Student: One tryptophan stands out in this site on holo-[acyl-carrier-protein] synthase from Streptomycetaceae. What surrounds it?

Target: MPAAAEAGPPPGWANLGLDIVAADRVRELIDNHGERFLLRMLTERELADCRTDEGLNTLAVCGRIAAKEAAFKTLRVADTILPWLDIEVHRAPGGWPLIELHGRAAQLAEAAGISGITVSISHDAGYAAAVAAPIPVG

Starting nanobody: DVQLQESGGGLVQAGGSLRLSCAASGSFDDFYDHGWWRQAPGKEREFVARIRIFGQIDLADSVKGRFTISIDSAENTLALQMNRLKPEDTAVYYCFAALRNEYWGQGTQVTVSS

Predicted starting complex, target first:
Amino acid sequence: MPAAAEAGPPPGWANLGLDIVAADRVRELIDNHGERFLLRMLTERELADCRTDEGLNTLAVCGRIAAKEAAFKTLRVADTILPWLDIEVHRAPGGWPLIELHGRAAQLAEAAGISGITVSISHDAGYAAAVAAPIPVG
Amino acid sequence: DVQLQESGGGLVQAGGSLRLSCAASGSFDDFYDHGWWRQAPGKEREFVARIRIFGQIDLADSVKGRFTISIDSAENTLALQMNRLKPEDTAVYYCFAALRNEYWGQGTQVTVSS
């Protein structure tokens, strides 16, 4: 039933989002346009959080990009063009990633009864993967 | 600013194939989210396919397995390969490019006859 499938997620279910980003793709972008080009997809804070004493940590960049896409997928709005900057990735004091929603993403989450998005990020073999799940309003 | 122009539309029999292309006047290639929407007469514009700047691809359920979206780096164009076309695919197809702003083409007509 297509109309029934358009209802919001039932209690105990989550619209999971998953994404995987190759470090090679990020390096290609940087090689072609420089690190500051990433500011079209990352906030200044996000980019700064990816820096080490040895320069930009490409896998950390990949992780944030994967997290943004995974979070976007939890909103189930494929027919919407959503800016990358509407979804910002921070660190909790304990080090795990947190999602902050801005602009249209925040509006869509509110309309969908979503109070937040939880995310987990992992890296291996030159890739970063992220999984995200929506947190329903209580 | 980016200017977009679609090509490749036309009349085709059901079961046939068409390949749509979208060319850009600016930096089109791999530094925007790109995609295709379509609009049938009397209906609202609907999503068809998207390829995001880092290669993430989404397709509408109605076209999965039949349509493929890609970027041709050599020709600096966005392509939509449409196979096993159905009369329900009849529409004006619009390409877009987006990052902060949205840019849309003028559209190309695809007509699928029974």

Tutor: That is the target's W84, numbering each chain sequentially rather than by an antibody scheme. The site also includes hydrophobic L29, F37 and M41, charged R25, R40 and E69, and a loop from V77 to L82. All structures and outcomes here are model predictions, untested by experiment.

Student: Each round alters the template, the best design so far. What do D58A and R100D do to the starting nanobody?

Tutor: Together they are predicted to stabilize the complex, giving a new template. In CDR2, D58 sits near the target's similarly charged E69, whereas alanine just grazes target A78. In CDR3, R100 brushes target L85 and aspartate finds no lasting partner. Relief of repulsion is possible, but neither swap is isolated.

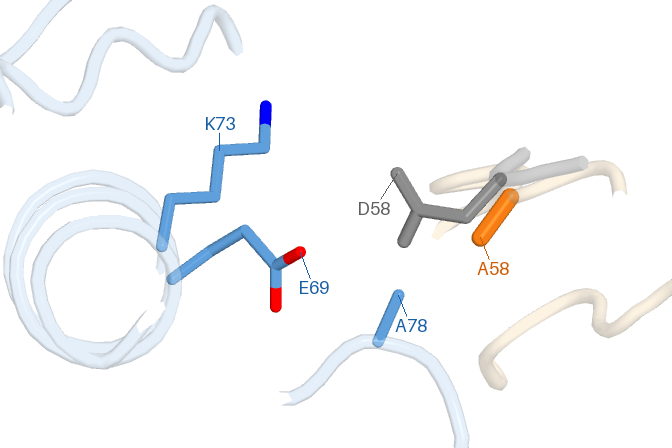
D58A near target E69, K73 and A78, with the old side chain gray, the new one orange and target residues blue. The close-ups each come from a single predicted structure, whose polar contacts are dashed; the discussion ignores those that don't recur across predictions.

Student: What about Y32L with I53L?

Tutor: Predicted stability stays about level, so the template stands. In CDR1, position 32 trades target P83 for R40 and M41, keeping W84. In CDR2, position 53 gives up target F37 and W84 for M41 and a backbone hydrogen bond to R25. A gain could be masking a loss.

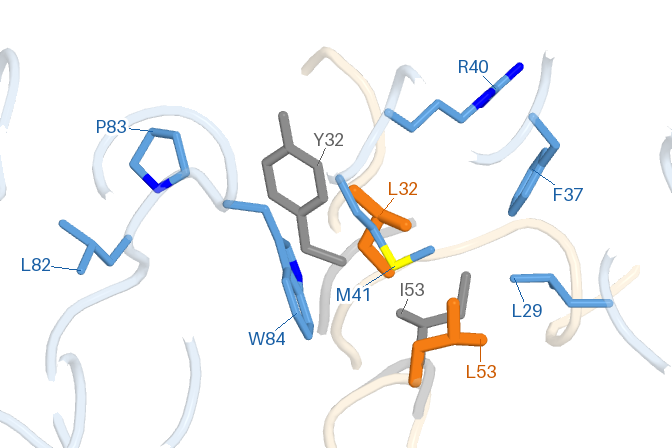
I53L and Y32L with target L29, F37, R40, M41, P83 and W84.

Student: And R52G, in CDR2?

Tutor: It is predicted to destabilize the complex and is dropped. Arginine forms a salt bridge with target E69, lies against F72 and W84, and hydrogen-bonds to the L82 backbone. Glycine holds none of these, which probably explains the loss.

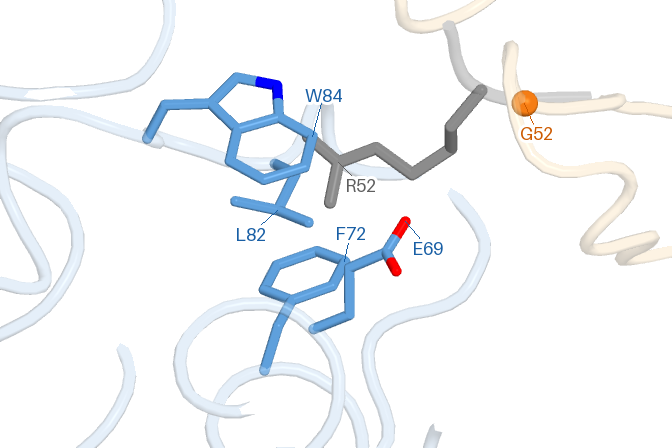
R52G with target E69, F72, L82 and W84.

Student: How do S27R and F54Y fare?

Tutor: The pair is expected to destabilize the complex, so neither stays. CDR1 position 27 has no stable contact either way. In CDR2, F54 nestles among target R25, V26, L29, M41, I65 and W84, but tyrosine reaches only V21 and R25 as the binder shifts. Its hydroxyl may suit that greasy pocket poorly, though S27R could contribute.

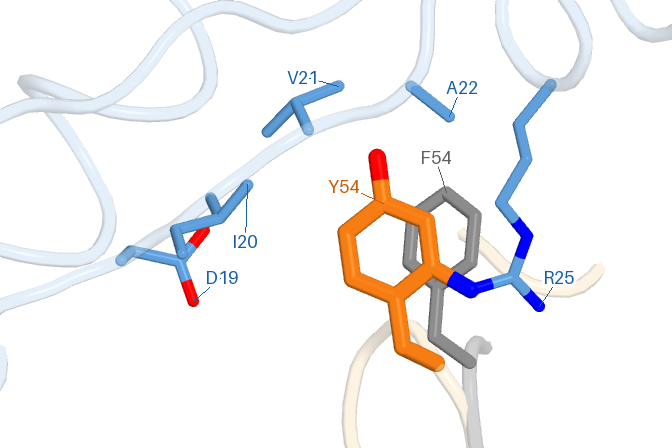
F54Y with target D19, V21 and R25, the old binder laid onto the new pose.

Student: What happens with F54L?

Tutor: The predictions show little change in stability, and phenylalanine stays. Leucine retains target R25, L29, M41 and I65 but loses V26 and W84. In this template, a smaller hydrophobic group seems to suffice.

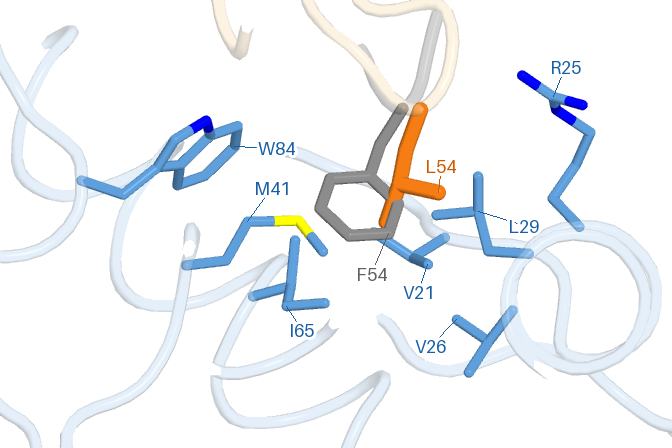
F54L with target R25, V26, L29, M41, I65 and W84.

Student: And Y32L by itself?

Tutor: This swap is predicted to stabilize the complex and joins the template. Tyrosine rests on target P83 and W84, while leucine meets W84, M41 and R40. Its branched shape may fit that patch better, even though binder D30 loses a salt bridge to target R40. This suggests I53L cancelled the benefit earlier.

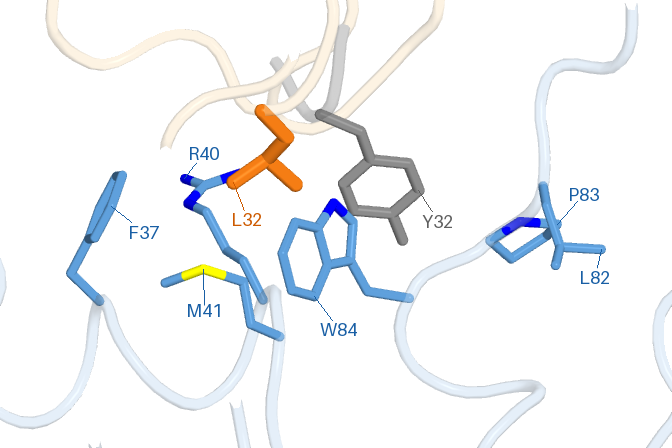
Y32L with target R40, M41, P83 and W84.

Student: What does Q56N do in CDR2?

Tutor: Computed stability is essentially unchanged, so it is left out. Glutamine only skims target E69, while asparagine hydrogen-bonds to both D19 and E69. Such bonds may do little more than replace bonds to water.

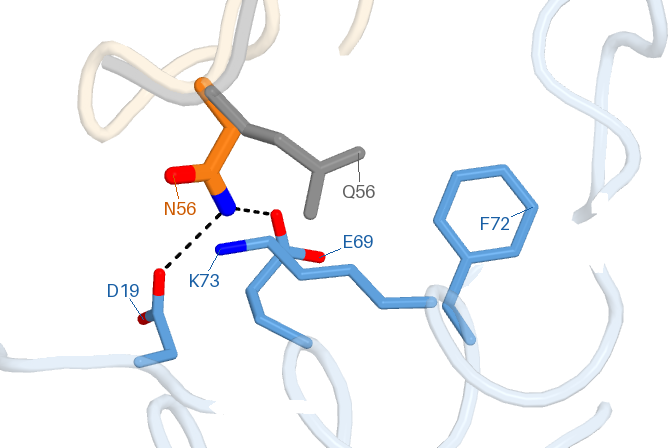
Q56N with target D19, E69, F72 and K73.

Student: How about R52P?

Tutor: It is predicted to destabilize the complex severely, and arginine remains. The salt bridge to target E69 and packing on F72 and W84 disappear, and binder L32, W37 and R50 lose contacts too. Proline, like glycine, cannot replace the long charged side chain, and it may also strain the loop.

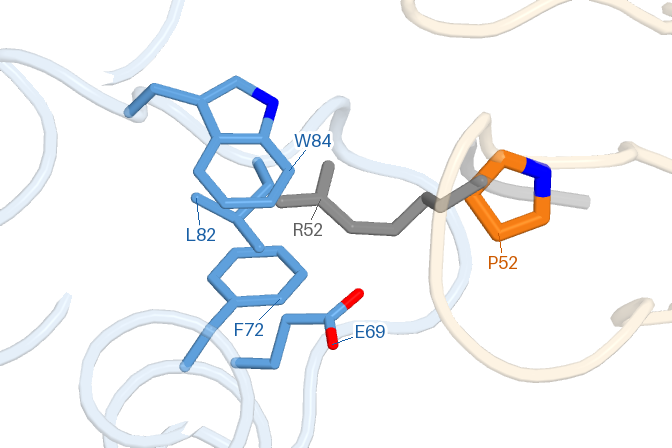
R52P with target E69, F72, L82 and W84.

Student: What comes of D29K, in CDR1?

Tutor: The complex is predicted to be stabilized, and K29 enters the template. Aspartate has no consistent partner. Lysine forms a salt bridge with target E28 and a backbone hydrogen bond to R25, while binder D30 also pairs with R25. These gains apparently outweigh placing lysine near that positive arginine.

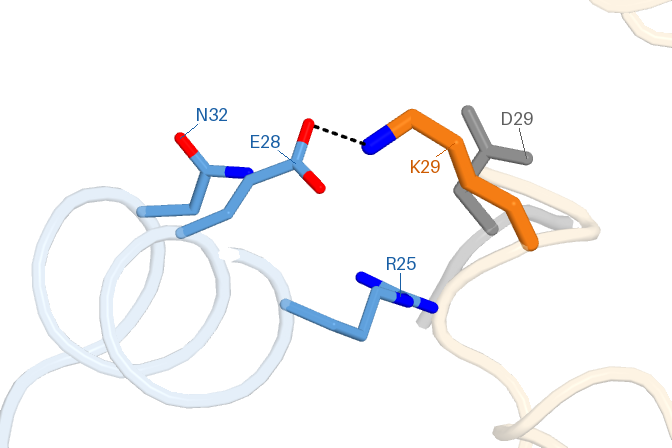
D29K with target R25, E28 and N32.

Student: And Q56H?

Tutor: Predicted stability hardly moves, and the template is unchanged. In this template, glutamine hydrogen-bonds to target D19 and K73, whereas histidine only leans on K73. Neither adding nor removing hydrogen bonds here seems to count for much.

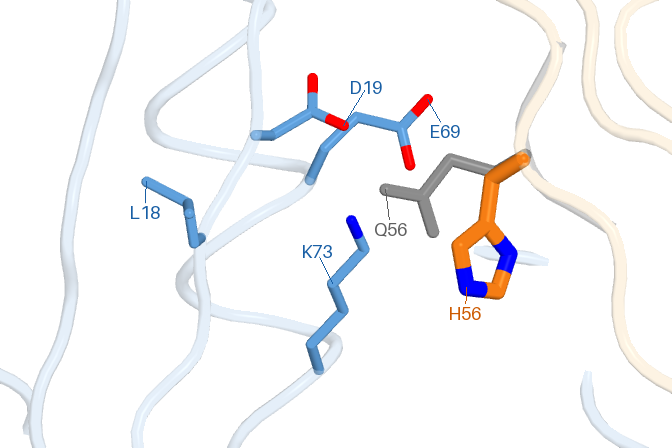
Q56H with target D19, E69 and K73.

Student: What does A58E do?

Tutor: It is predicted to be roughly neutral, so alanine stays. Both residues make only glancing contact with target A78. An acid is therefore tolerated here, which cautions against crediting the first round's gain simply to removing a negative charge.

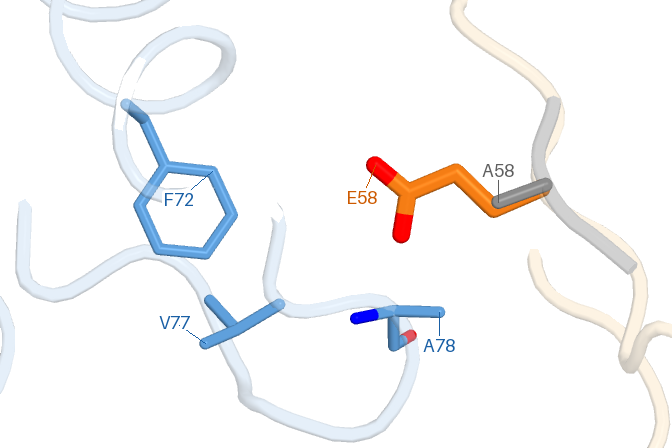
A58E with target F72, V77 and A78.

Student: How does F54L fare in the current template?

Tutor: Here it is predicted to destabilize the complex and is set aside. Leucine keeps most of the pocket but loses target V21. Binder K29 also loses its hydrogen bond to target R25, and D30 its salt bridge there. Both bonds arrived after the earlier F54L round, so the ring may help support the newer CDR1 arrangement.

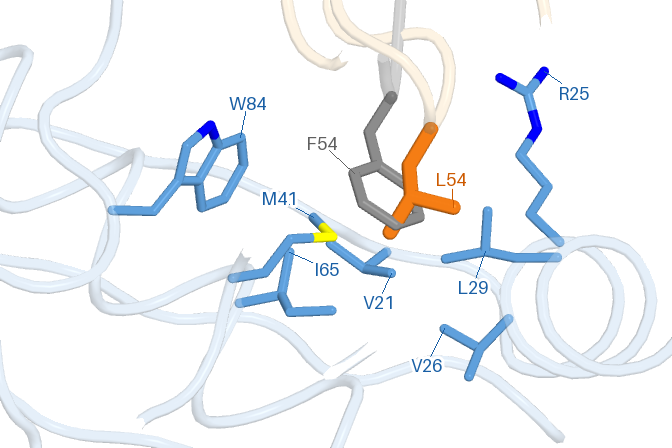
F54L with target V21, R25, V26, L29, M41 and I65.

Student: What about I53L with L99G?

Tutor: The predictions show the pair strongly destabilizing the complex, so both are discarded. Leucine at 53 again lacks isoleucine's contacts with target F37 and W84. In CDR3, L99 covers target F37 and R40, and glycine covers neither. Stripping cover from F37 on two sides may be costly, but the blame cannot be divided.

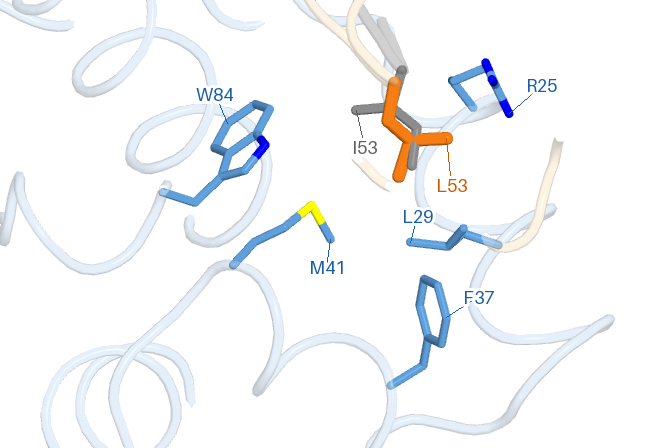
I53L with target R25, L29, F37, M41 and W84.

Student: And R50G, in CDR2?

Tutor: A large destabilization is predicted, and the template keeps R50. Arginine hydrogen-bonds to the backbone of target A78, while glycine merely brushes I81. The binder shifts, and its framework F47 leaves A78. The arginine probably helps position the nanobody against this target loop.

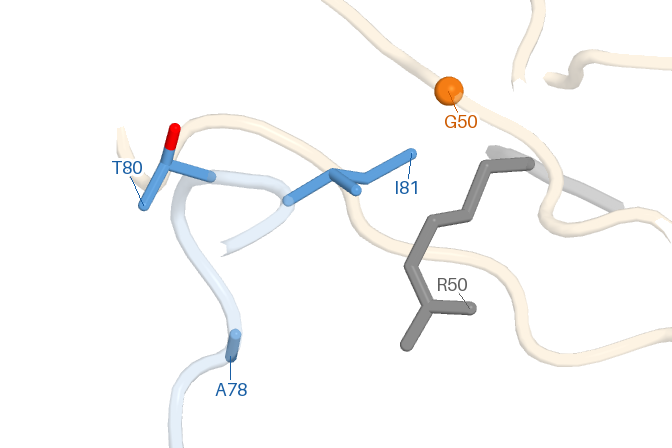
R50G with target A78, T80 and I81.

Student: What do Q56Y and A98K do?

Tutor: They are jointly predicted to stabilize the complex, and both enter the template. Tyrosine exchanges hydrogen bonds with target D19 and K73 for packing against F72 and K73. In CDR3, lysine lies against target I81, which alanine scarcely reaches, and binder R50 gains a hydrogen bond to the target's T80 backbone. Added packing could explain the gain, though either swap might supply it.

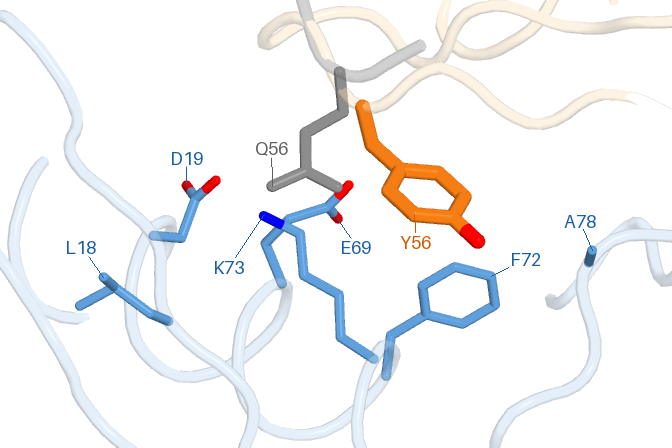
Q56Y with target D19, E69, F72 and K73.

Student: And I53S?

Tutor: Serine is predicted to destabilize the complex sharply, so isoleucine stays. I53 fits against target L29, M41 and W84, while serine makes only faint contact with R25. Binder D30 also loses its salt bridge to target R25. A small polar group probably leaves this hydrophobic surface poorly covered.

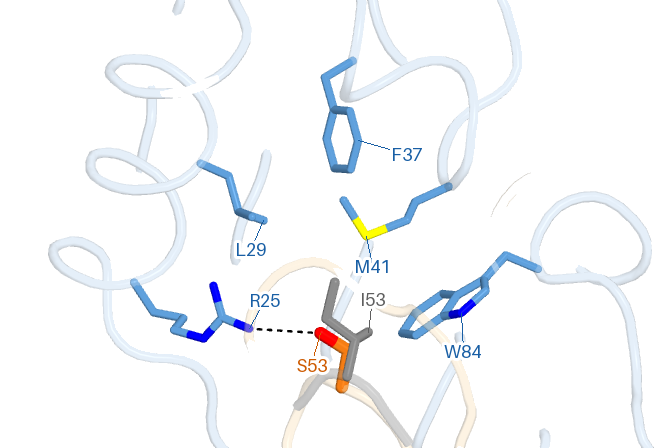
I53S with target R25, L29, F37, M41 and W84.

Student: Which design comes out best overall?

Tutor: The template carrying D29K, Y32L, Q56Y, D58A, A98K and R100D. Its complex is predicted to be far more stable than the starting one, with a confidently modelled interface.

Final nanobody: DVQLQESGGGLVQAGGSLRLSCAASGSFKDFLDHGWWRQAPGKEREFVARIRIFGYIALADSVKGRFTISIDSAENTLALQMNRLKPEDTAVYYCFAKLDNEYWGQGTQVTVSS

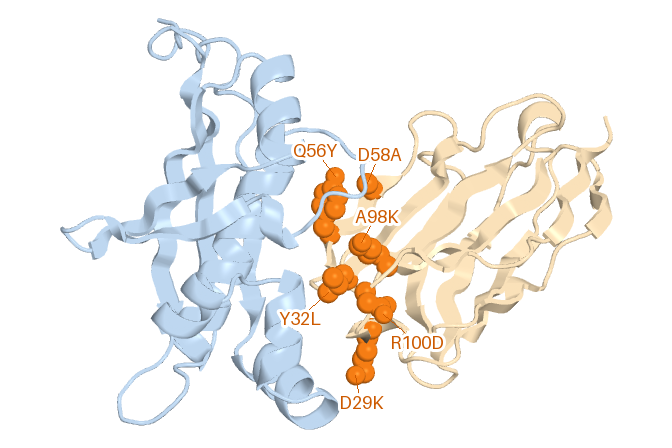
The whole final complex, with the target pale blue, the binder pale orange and side chains that differ from the start as orange spheres.

Student: So what does this target want from a binder?

Tutor: The predictions favor a hydrophobic core of binder L32, I53 and F54 over the target's L29, M41 and W84, with L99 nearby covering F37. They favor two binder arginines: R52 pairing with target E69 and packing on F72 and W84, and R50 holding the backbone of target A78 and T80. At the edge, they favor lysine at binder 29, opposite target E28, with binder D30 facing target R25. Binder Y56 against target F72 and K98 against target I81 are supported only as a pair.

They argue against replacing either arginine with glycine, putting proline at binder 52, or making 53 small and polar. Isoleucine looks preferable to leucine at 53, and phenylalanine is the safest choice at 54, where tolerance of leucine depends on the rest of the binder. Extra hydrogen bonds at 56 bring no clear predicted benefit.